A methionine on a strand of endoribonuclease YbeY from Burkholderiales lies at the centre of this binding site, beside a patch of largely nonpolar helices. The starting binder, a 65-residue minibinder, meets this surface with a strand and two helices. All structures and binding outcomes here are computer predictions, not measurements.

Target sequence: MAGNKANQVANMAGKKRRTAAKGAFLELTLRMVGRDESQALNKQFRGKDSPTNVLTFGYEPLPEAVADLVFCLPVLTHEALQQNKSVGDHFLHMAIHGALHALGFDHQTEPEALVMEDLERALLARLGIPDPYAIGQAVAN

Starting binder: QSTSYEGRIQLPVEGDPRKFFLRERSPGSLEFLARAEEVFRDDPEMLAAARATRAGVAAARRRLR

Folding the sequences together gives this model.
Amino acid sequence: MAGNKANQVANMAGKKRRTAAKGAFLELTLRMVGRDESQALNKQFRGKDSPTNVLTFGYEPLPEAVADLVFCLPVLTHEALQQNKSVGDHFLHMAIHGALHALGFDHQTEPEALVMEDLERALLARLGIPDPYAIGQAVAN
Amino acid sequence: QSTSYEGRIQLPVEGDPRKFFLRERSPGSLEFLARAEEVFRDDPEMLAAARATRAGVAAARRRLR
């Protein structure tokens, strides 16, 4: 039962119980877009004039959170090749990463990043996916 | 051009992440990625990326069986 780090609202690291009420959930809509649309969205909402791997748009916070994840698969596949990773593993990592953002996790500071990366590591291990941070890589988004 | 797939997933409070990423009808399902291949069939770069991603996710799912 302690193995449910992913659902402890992830911010609880498995040894600390969630403070959110039972029945808390995140509804995700997954979208695929090309490079041009990704770039336009990234510029409009993040101020960066380039396509990117995944964007998270949160509409409602917990306990009934609603968000979109917008993927640009060419960027994701290019990143996987550059980082010597399975494309599937990288995609699933980015989906988990985006879901954690939708739940309110962030990585603006080192303590925040360590918490979020630990949760990602634990979730990915449950999926049989190697630690994406073992070679010092950080996810920019 | 975008693929619109409205896979609504509840993150379970105490569930297995496979319930929301790798389930038959989840966003990590092969159906979502196959839809992307169909939508982007006239865009070689997107099609190649969707195919590579679907193959990779299929391999990840087989490891969990």
């Amino acid at each position: 039962m302690a193995g449910n780090k992913a659902n402890q609202v992830a911010n609880m690291a498995g040894k600390k119980r969630r403070t959110a009420a039972k029945g808390a959930f995140l509804e995700l809509t997954l979208r695929m877009v090309g490079r041009d649309e990704s770039q336009a969205l990234n510029k409009q909402f993040r101020g960066k004039d380039s396509p990117t791997n995944v964007l998270t748009f949160g509409y409602e916070p917990l306990p009934e959170a609603v968000a979109d994840l917008v993927f640009c698969l060419p960027v994701l596949t290019h990143e996987a090749l550059q980082q010597n990773k399975s494309v599937g593993d990288h995609f699933l990592h980015m989906a988990i990463h985006g879901a954690l953002h939708a739940l309110g996790f962030d990585h603006q500071t080192e303590p925040e990043a360590l918490v979020m990366e630990d949760l990602e590591r634990a979730l990915l291990a449950r999926l049989g996916i190697p630690d994406p941070y073992a070679i010092g890589q950080a996810v920019a988004n | 051009q975008s693929t619109s797939y409205e896979g609504r997933i509840q993150l379970p409070v105490e569930g297995d992440p496979r319930k929301f990423f790798l389930r038959e009808r989840s966003p990590g399902s092969l159906e979502f990625l196959a839809r992307a291949e169909e939508v982007f069939r006239d865009d070689p770069e997107m099609l190649a990326a969707a195919r590579a991603t679907r193959a990779g996710v299929a391999a990840a799912r087989r490891r969990l069986r």

## Round 1: positions 7 and 33

The binder replacements are G7->V/L33->M. G7, on the strand, grazes target L28 and T29, while L33, in the first helix, grazes target M32 and L73. The pair is expected to hurt badly. No reliable pose emerges, so contacts cannot explain why.

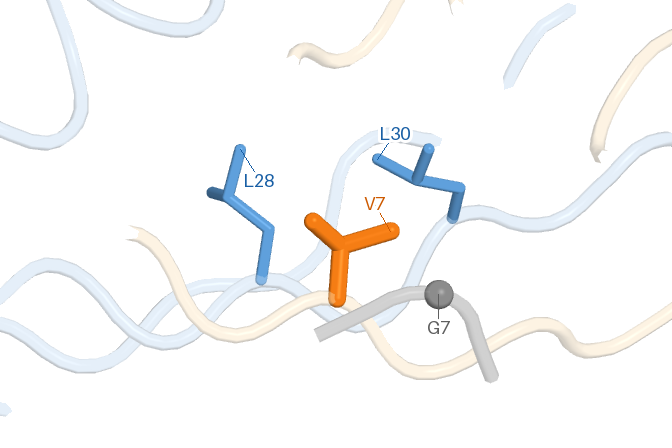
G7->V near target L28 and L30, with the old side chain gray, the new one orange and target residues blue. Only one of the repeated predictions is pictured each time, with dashes for its possible hydrogen bonds; the text counts only contacts that most of the models share.

## Round 2: positions 11, 14 and 49

In L11->F/E14->A/A49->V, strand residue L11 rests on target L26, loop residue E14 has no lasting partner, and A49, in the second helix, sits against target L73 and P74. This is expected to hurt greatly. The binder's placement becomes uncertain, and no single replacement can be blamed.

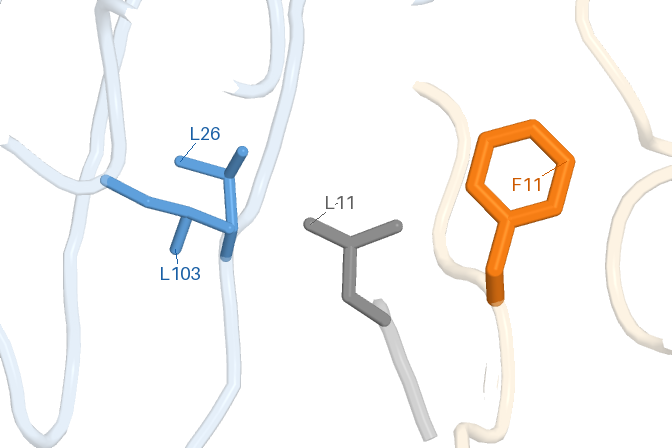
L11->F, overlaid on the earlier pose, near target L26 and L103.

## Round 3: positions 11, 32 and 52

Next comes L11->K/F32->L/A52->E. L11 meets target L26, F32 covers target L30 and M32, and A52 brushes target T77 and V87. The set is expected to hurt severely, and yields no dependable pose. Placing charges beside nonpolar side chains may contribute.

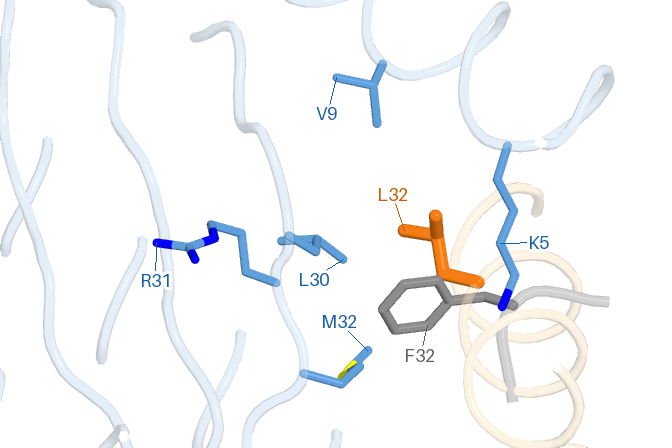
F32->L near target L30, R31 and M32.

## Round 4: positions 11, 22 and 56

L11->V/L22->I/G56->F alters the contact with target L26, along with L22, which skims target L127, and G56, which skims target G88. These are expected to hurt badly. No convincing pose forms; perhaps a ring cannot fit where glycine was.

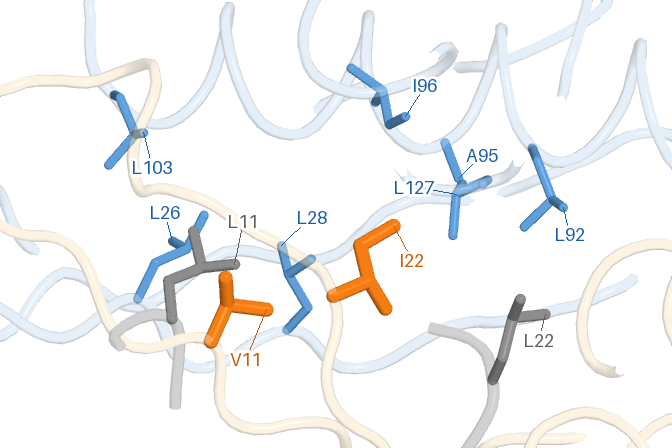
L11->V/L22->I near target L26, I96 and L127.

## Round 5: positions 12, 17 and 33

Before P12->N/P17->A/L33->F, P12 has no stable partner, P17 brushes target L123, and L33 brushes target M32 and L73. The combination is expected to hurt considerably. The pose is unreliable, possibly because removing prolines loosens the stretch from strand to helix.

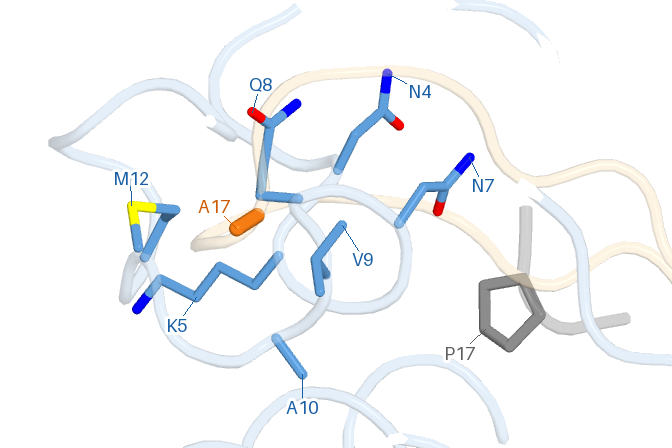
P17->A, overlaid on the earlier pose, near target Q8 and M12.

## Round 6: positions 1 and 49

Q1->L/A49->W replaces a terminal residue grazing target E37 and the alanine against target L73 and P74. It is expected to hurt a great deal. L1 finds no partner. W49 additionally reaches target T77, but binder E45 stops packing against target R35, suggesting that the large ring displaces its neighbours.

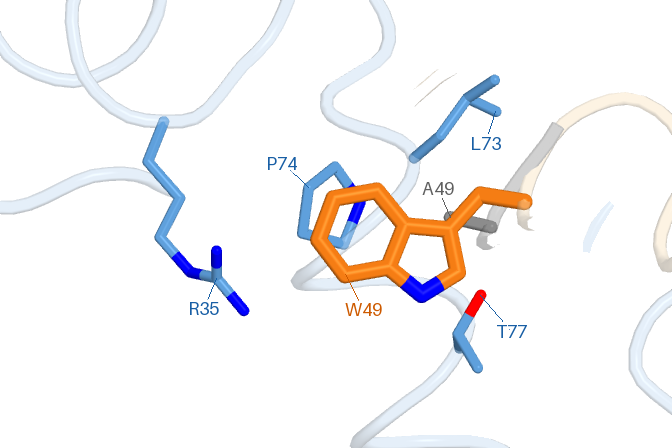
A49->W near target R35, L73, P74 and T77.

## Round 7: positions 18 and 45

In R18->Y/E45->Q, R18 has no steady partner, whereas E45 lies against target P74 and forms a salt bridge with target R35. The pair is expected to hurt badly. Y18 gains target L123 and R126, but neutral Q45 only skims its partners. The lost charge pairing may outweigh the gain.

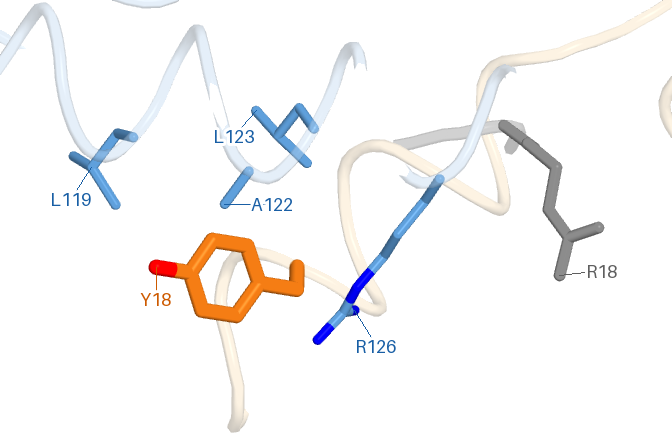
R18->Y near target L123 and R126, with the old binder overlaid on the new pose.

## Round 8: positions 11 and 49

L11->A/A49->K changes the residues facing target L26 and target L73 and P74. This is expected to hurt severely, leaving no trustworthy pose. Every variant replacing L11 has lost its pose, hinting that leucine fits particularly well, although each carries other changes.

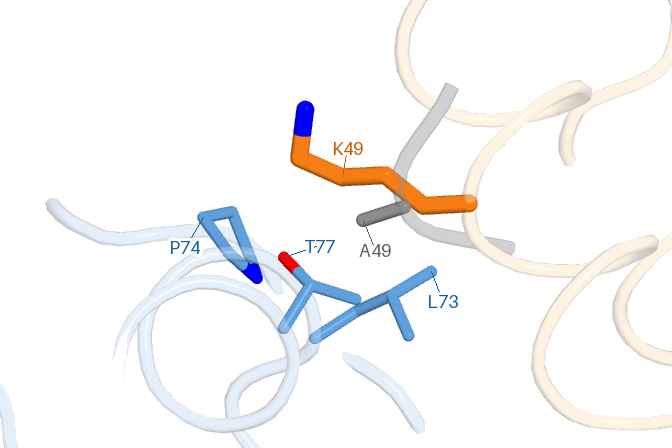
A49->K near target L73, P74 and T77.

## Round 9: positions 3, 13 and 46

With T3->Y/V13->I/M46->R, the old T3 and V13 graze target M32 and A24 respectively, and M46 lies across target V33, G34 and P74. The set is expected to hurt greatly. Y3 and I13 remain marginal, and R46 keeps only G34. Arginine probably suits this nonpolar spot poorly, especially near positive target R35.

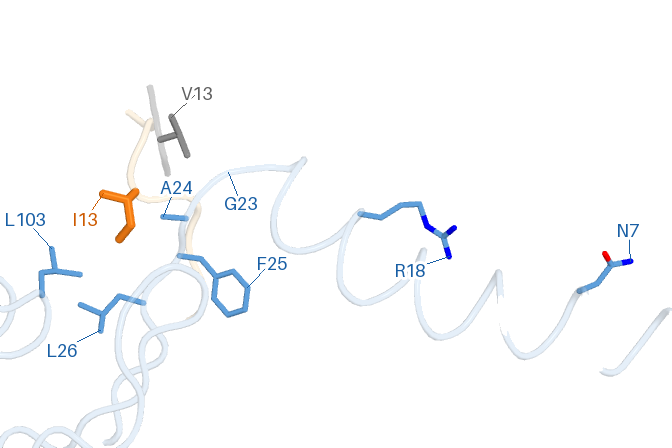
V13->I near target A24, L26 and L103.

## Round 10: positions 3, 6 and 7

T3->V/E6->T/G7->F acts on the binder strand. T3 skims target M32, E6 rests on target T29, and G7 skims target L28 and T29. Together they are expected to help, and all are carried forward.

V3 packs against target M32, T6 meets target E27 and hydrogen-bonds to T29, and F7 covers target L28 and L30. Backbone hydrogen bonds now join binder V3, F7 and I9 to target M32, L28 and L26. The binder appears to extend the target's sheet, plausibly because all the new residues favor strands. Valine at 7 also does, yet fared poorly in round 1, so the ring or the accompanying replacements may matter.

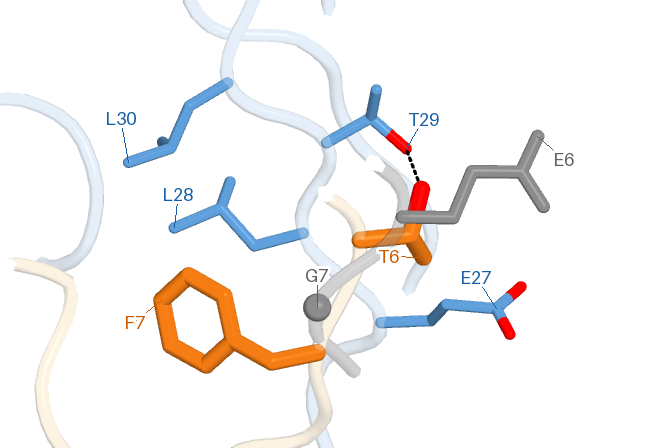
G7->F/E6->T along target E27 to L30, with the old binder overlaid on the new pose.

## Round 11: positions 17 and 45

In the best design so far, P17 rests on target L119, and E45 pairs with target R35 beside P74. P17->S/E45->T is expected to hurt badly. S17 loses contact and T45 retains only P74. As in round 7, removing the acid facing R35 is a plausible cause.

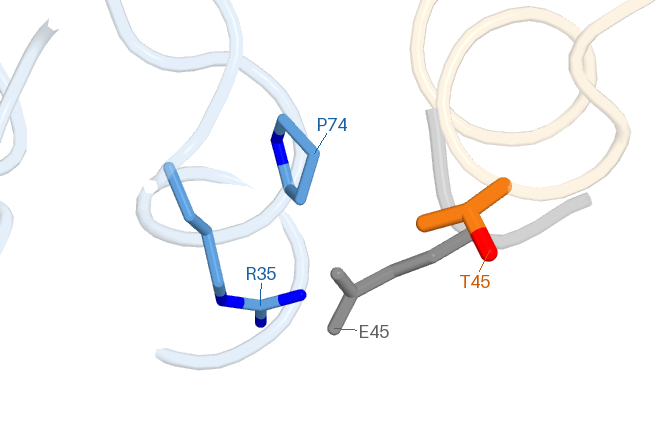
E45->T near target R35 and P74.

## Round 12: positions 1 and 4

Q1->F/S4->Y replaces Q1, which brushes target M32, V33 and E37, and S4, which lies against target R31. The pair is expected to hurt considerably. F1 remains peripheral and Y4 adds target T29, but binder R8 loses its salt bridge to target E27. These shifts do not clearly explain so large a loss.

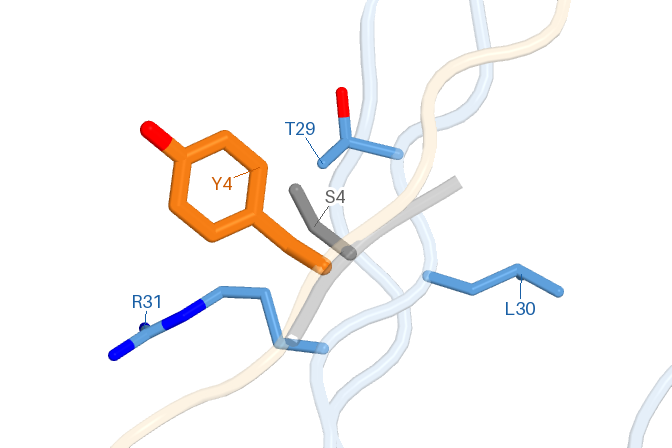
S4->Y near target T29 and R31.

## Round 13: positions 49 and 50

A49->L/A50->L enlarges adjacent helix residues, the first against target L73 and P74, the second just reaching L73. This is expected to help, and both leucines join the best design so far. L49 extends to target T77, while L50 packs against target M32 and L73. They probably fill nonpolar space the alanines left open, offsetting the loss of binder R8's salt bridge.

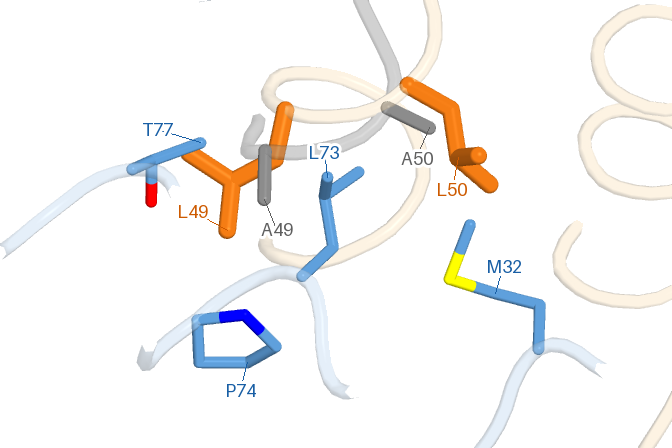
A49->L/A50->L near target M32, L73, P74 and T77.

## Round 14: positions 13, 33 and 49

Before V13->I/L33->Y/L49->I, V13 meets target K22, L33 meets target F91, and L49 covers target L73, P74 and T77. The set is expected to hurt greatly. I13 only grazes target A21, Y33 shifts to target M32, and I49 keeps the same partners. Losing the F91 contact may matter, as may isoleucine's weaker preference for helices.

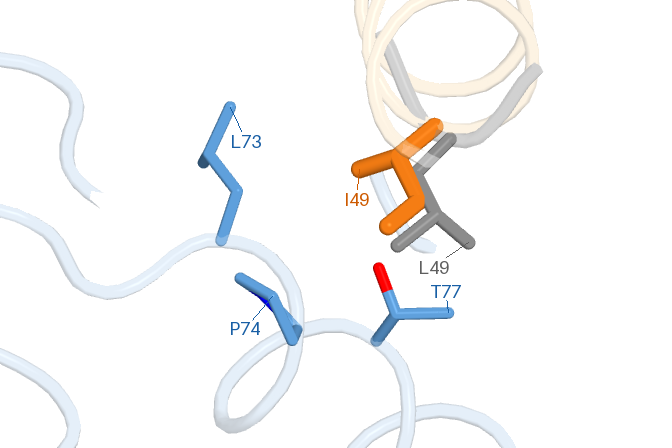
L49->I near target L73, P74 and T77.

## Round 15: positions 17, 33 and 64

In P17->Q/L33->F/L64->F, P17 skims target L103, L33 touches target F91, and L64 lies on target R126 and L127. These are expected to hurt severely. Q17 loses contact and both rings keep the leucines' partners, while binder R18 and F21 lose target L123 and A99. The first helix may have shifted.

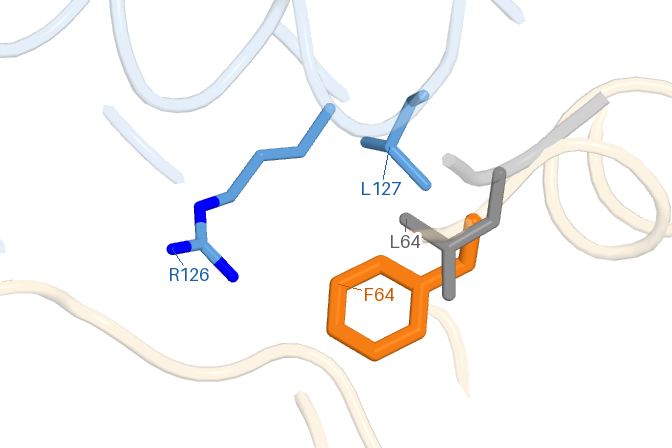
L64->F near target R126 and L127.

## Round 16: positions 12 and 26

P12->E/S26->V changes a proline without a lasting partner and a serine grazing target L30. It is expected to hurt badly. E12 stays unengaged, and V26 only brushes target L92, A95 and I96. Contacts explain little, though proline may help shape the loop.

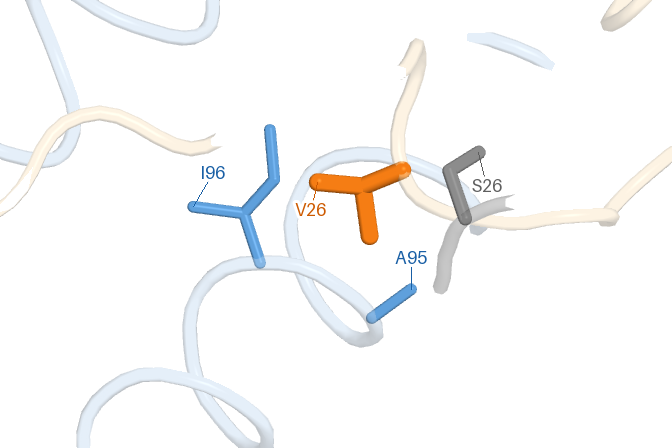
S26->V near target A95 and I96.

## Round 17: positions 6 and 40

T6 touches target E27 and hydrogen-bonds to T29, while F40 covers target M32 and V33. T6->K/F40->A is expected to hurt a great deal. K6 keeps only E27, and A40 loses contact. Either the missing hydrogen bond or the missing ring could be responsible.

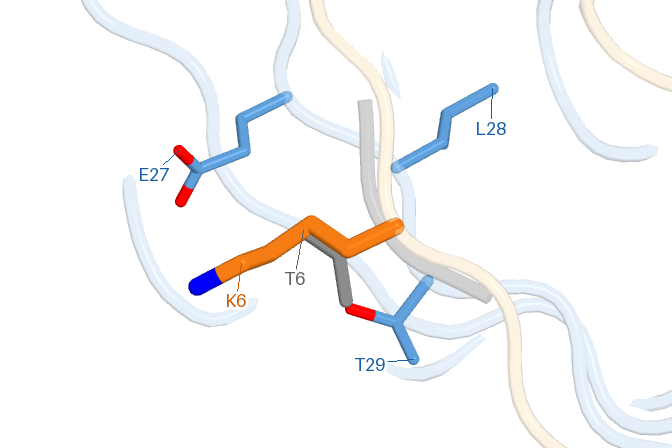
T6->K near target E27 and T29.

## Round 18: positions 25, 26 and 32

R25->L/S26->V/F32->L acts on the first helix. R25 has no steady partner, S26 grazes target L30, and F32 touches target L30, R31, M32, F71 and F91. The set is expected to help and is carried forward.

L25 packs against target A95 and I96, V26 skims target L92 and L127, and L32 keeps target L30 through M32. Binder R8 regains its salt bridge. Leucine at 25 is a likely contributor, since it suits this nonpolar patch and its companions appeared in poorer designs, but it is never tested alone.

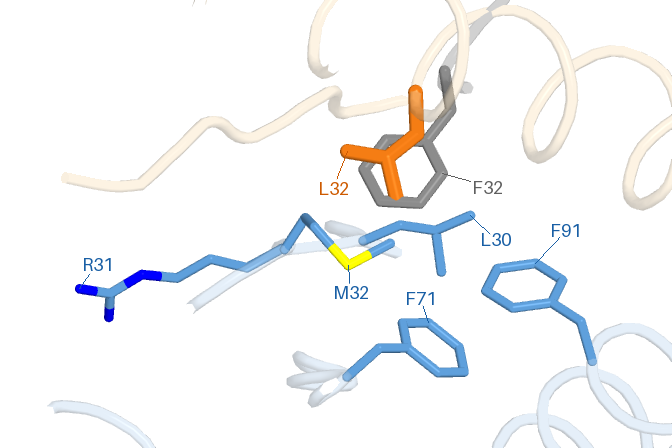
F32->L near target L30, M32, F71 and F91.

## Round 19: positions 33, 63 and 65

In L33->K/R63->I/R65->K, L33 meets target F91, R63 pairs with target D89 and hydrogen-bonds to the L127 backbone, and R65 makes a backbone hydrogen bond with target R126. This is expected to hurt severely. Both lysines lose contact, and I63 merely brushes target R126 through G128. Losing nonpolar packing and polar anchors together probably accounts for it.

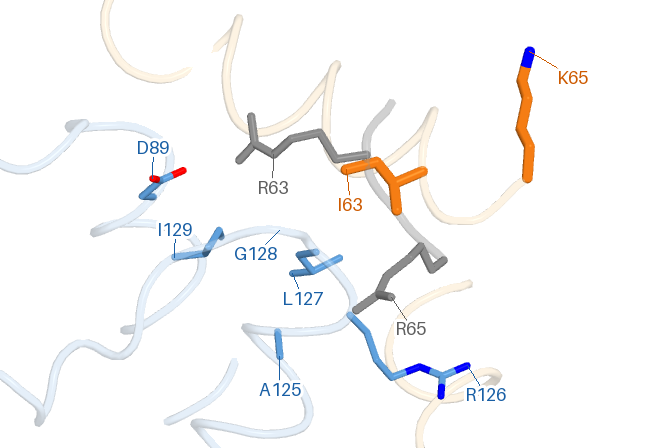
R63->I/R65->K near target D89, R126 and L127.

## What the target favors

The best design overall comes from round 18 and includes the replacements of rounds 10 and 13. It is predicted to bind far better than the start, with a confidently modelled interface.

Final binder: QSVSYTFRIQLPVEGDPRKFFLRELVPGSLELLARAEEVFRDDPEMLALLRATRAGVAAARRRLR

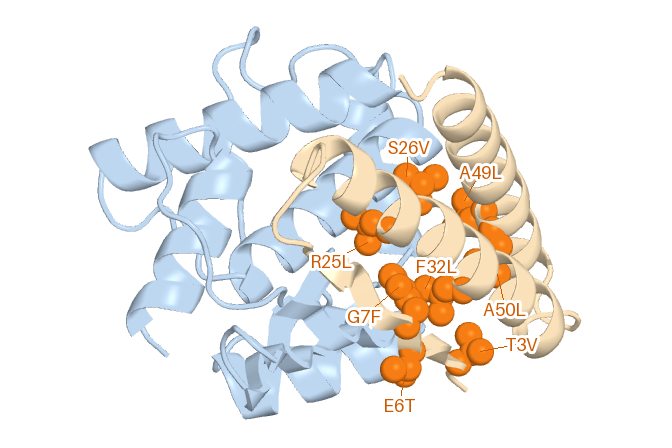
The final complex, with the target pale blue, the binder pale orange and changed side chains as orange spheres.

The predictions favor a binder strand paired with target A24 through M32. It carries valine at 3, threonine at 6 to hydrogen-bond with target T29, phenylalanine at 7 over target L28 and L30, and leucine at 11.

On the binder helices, they favor nonpolar side chains: F21, L22 and L25 against the target's I96 and L123 region, L33 against target F91, and M46, L49 and L50 around target M32, L73 and P74. Complementary charges line the rim, with binder R8, E45 and R63 facing target E27, R35 and D89.

The predictions disfavor variants that put charges at these nonpolar positions, neutralize E45, or replace L11, L33, P12 or P17. Extra bulk is no guarantee either, as tryptophan at 49 suggests. Because replacements always come in groups, each preference remains an inference.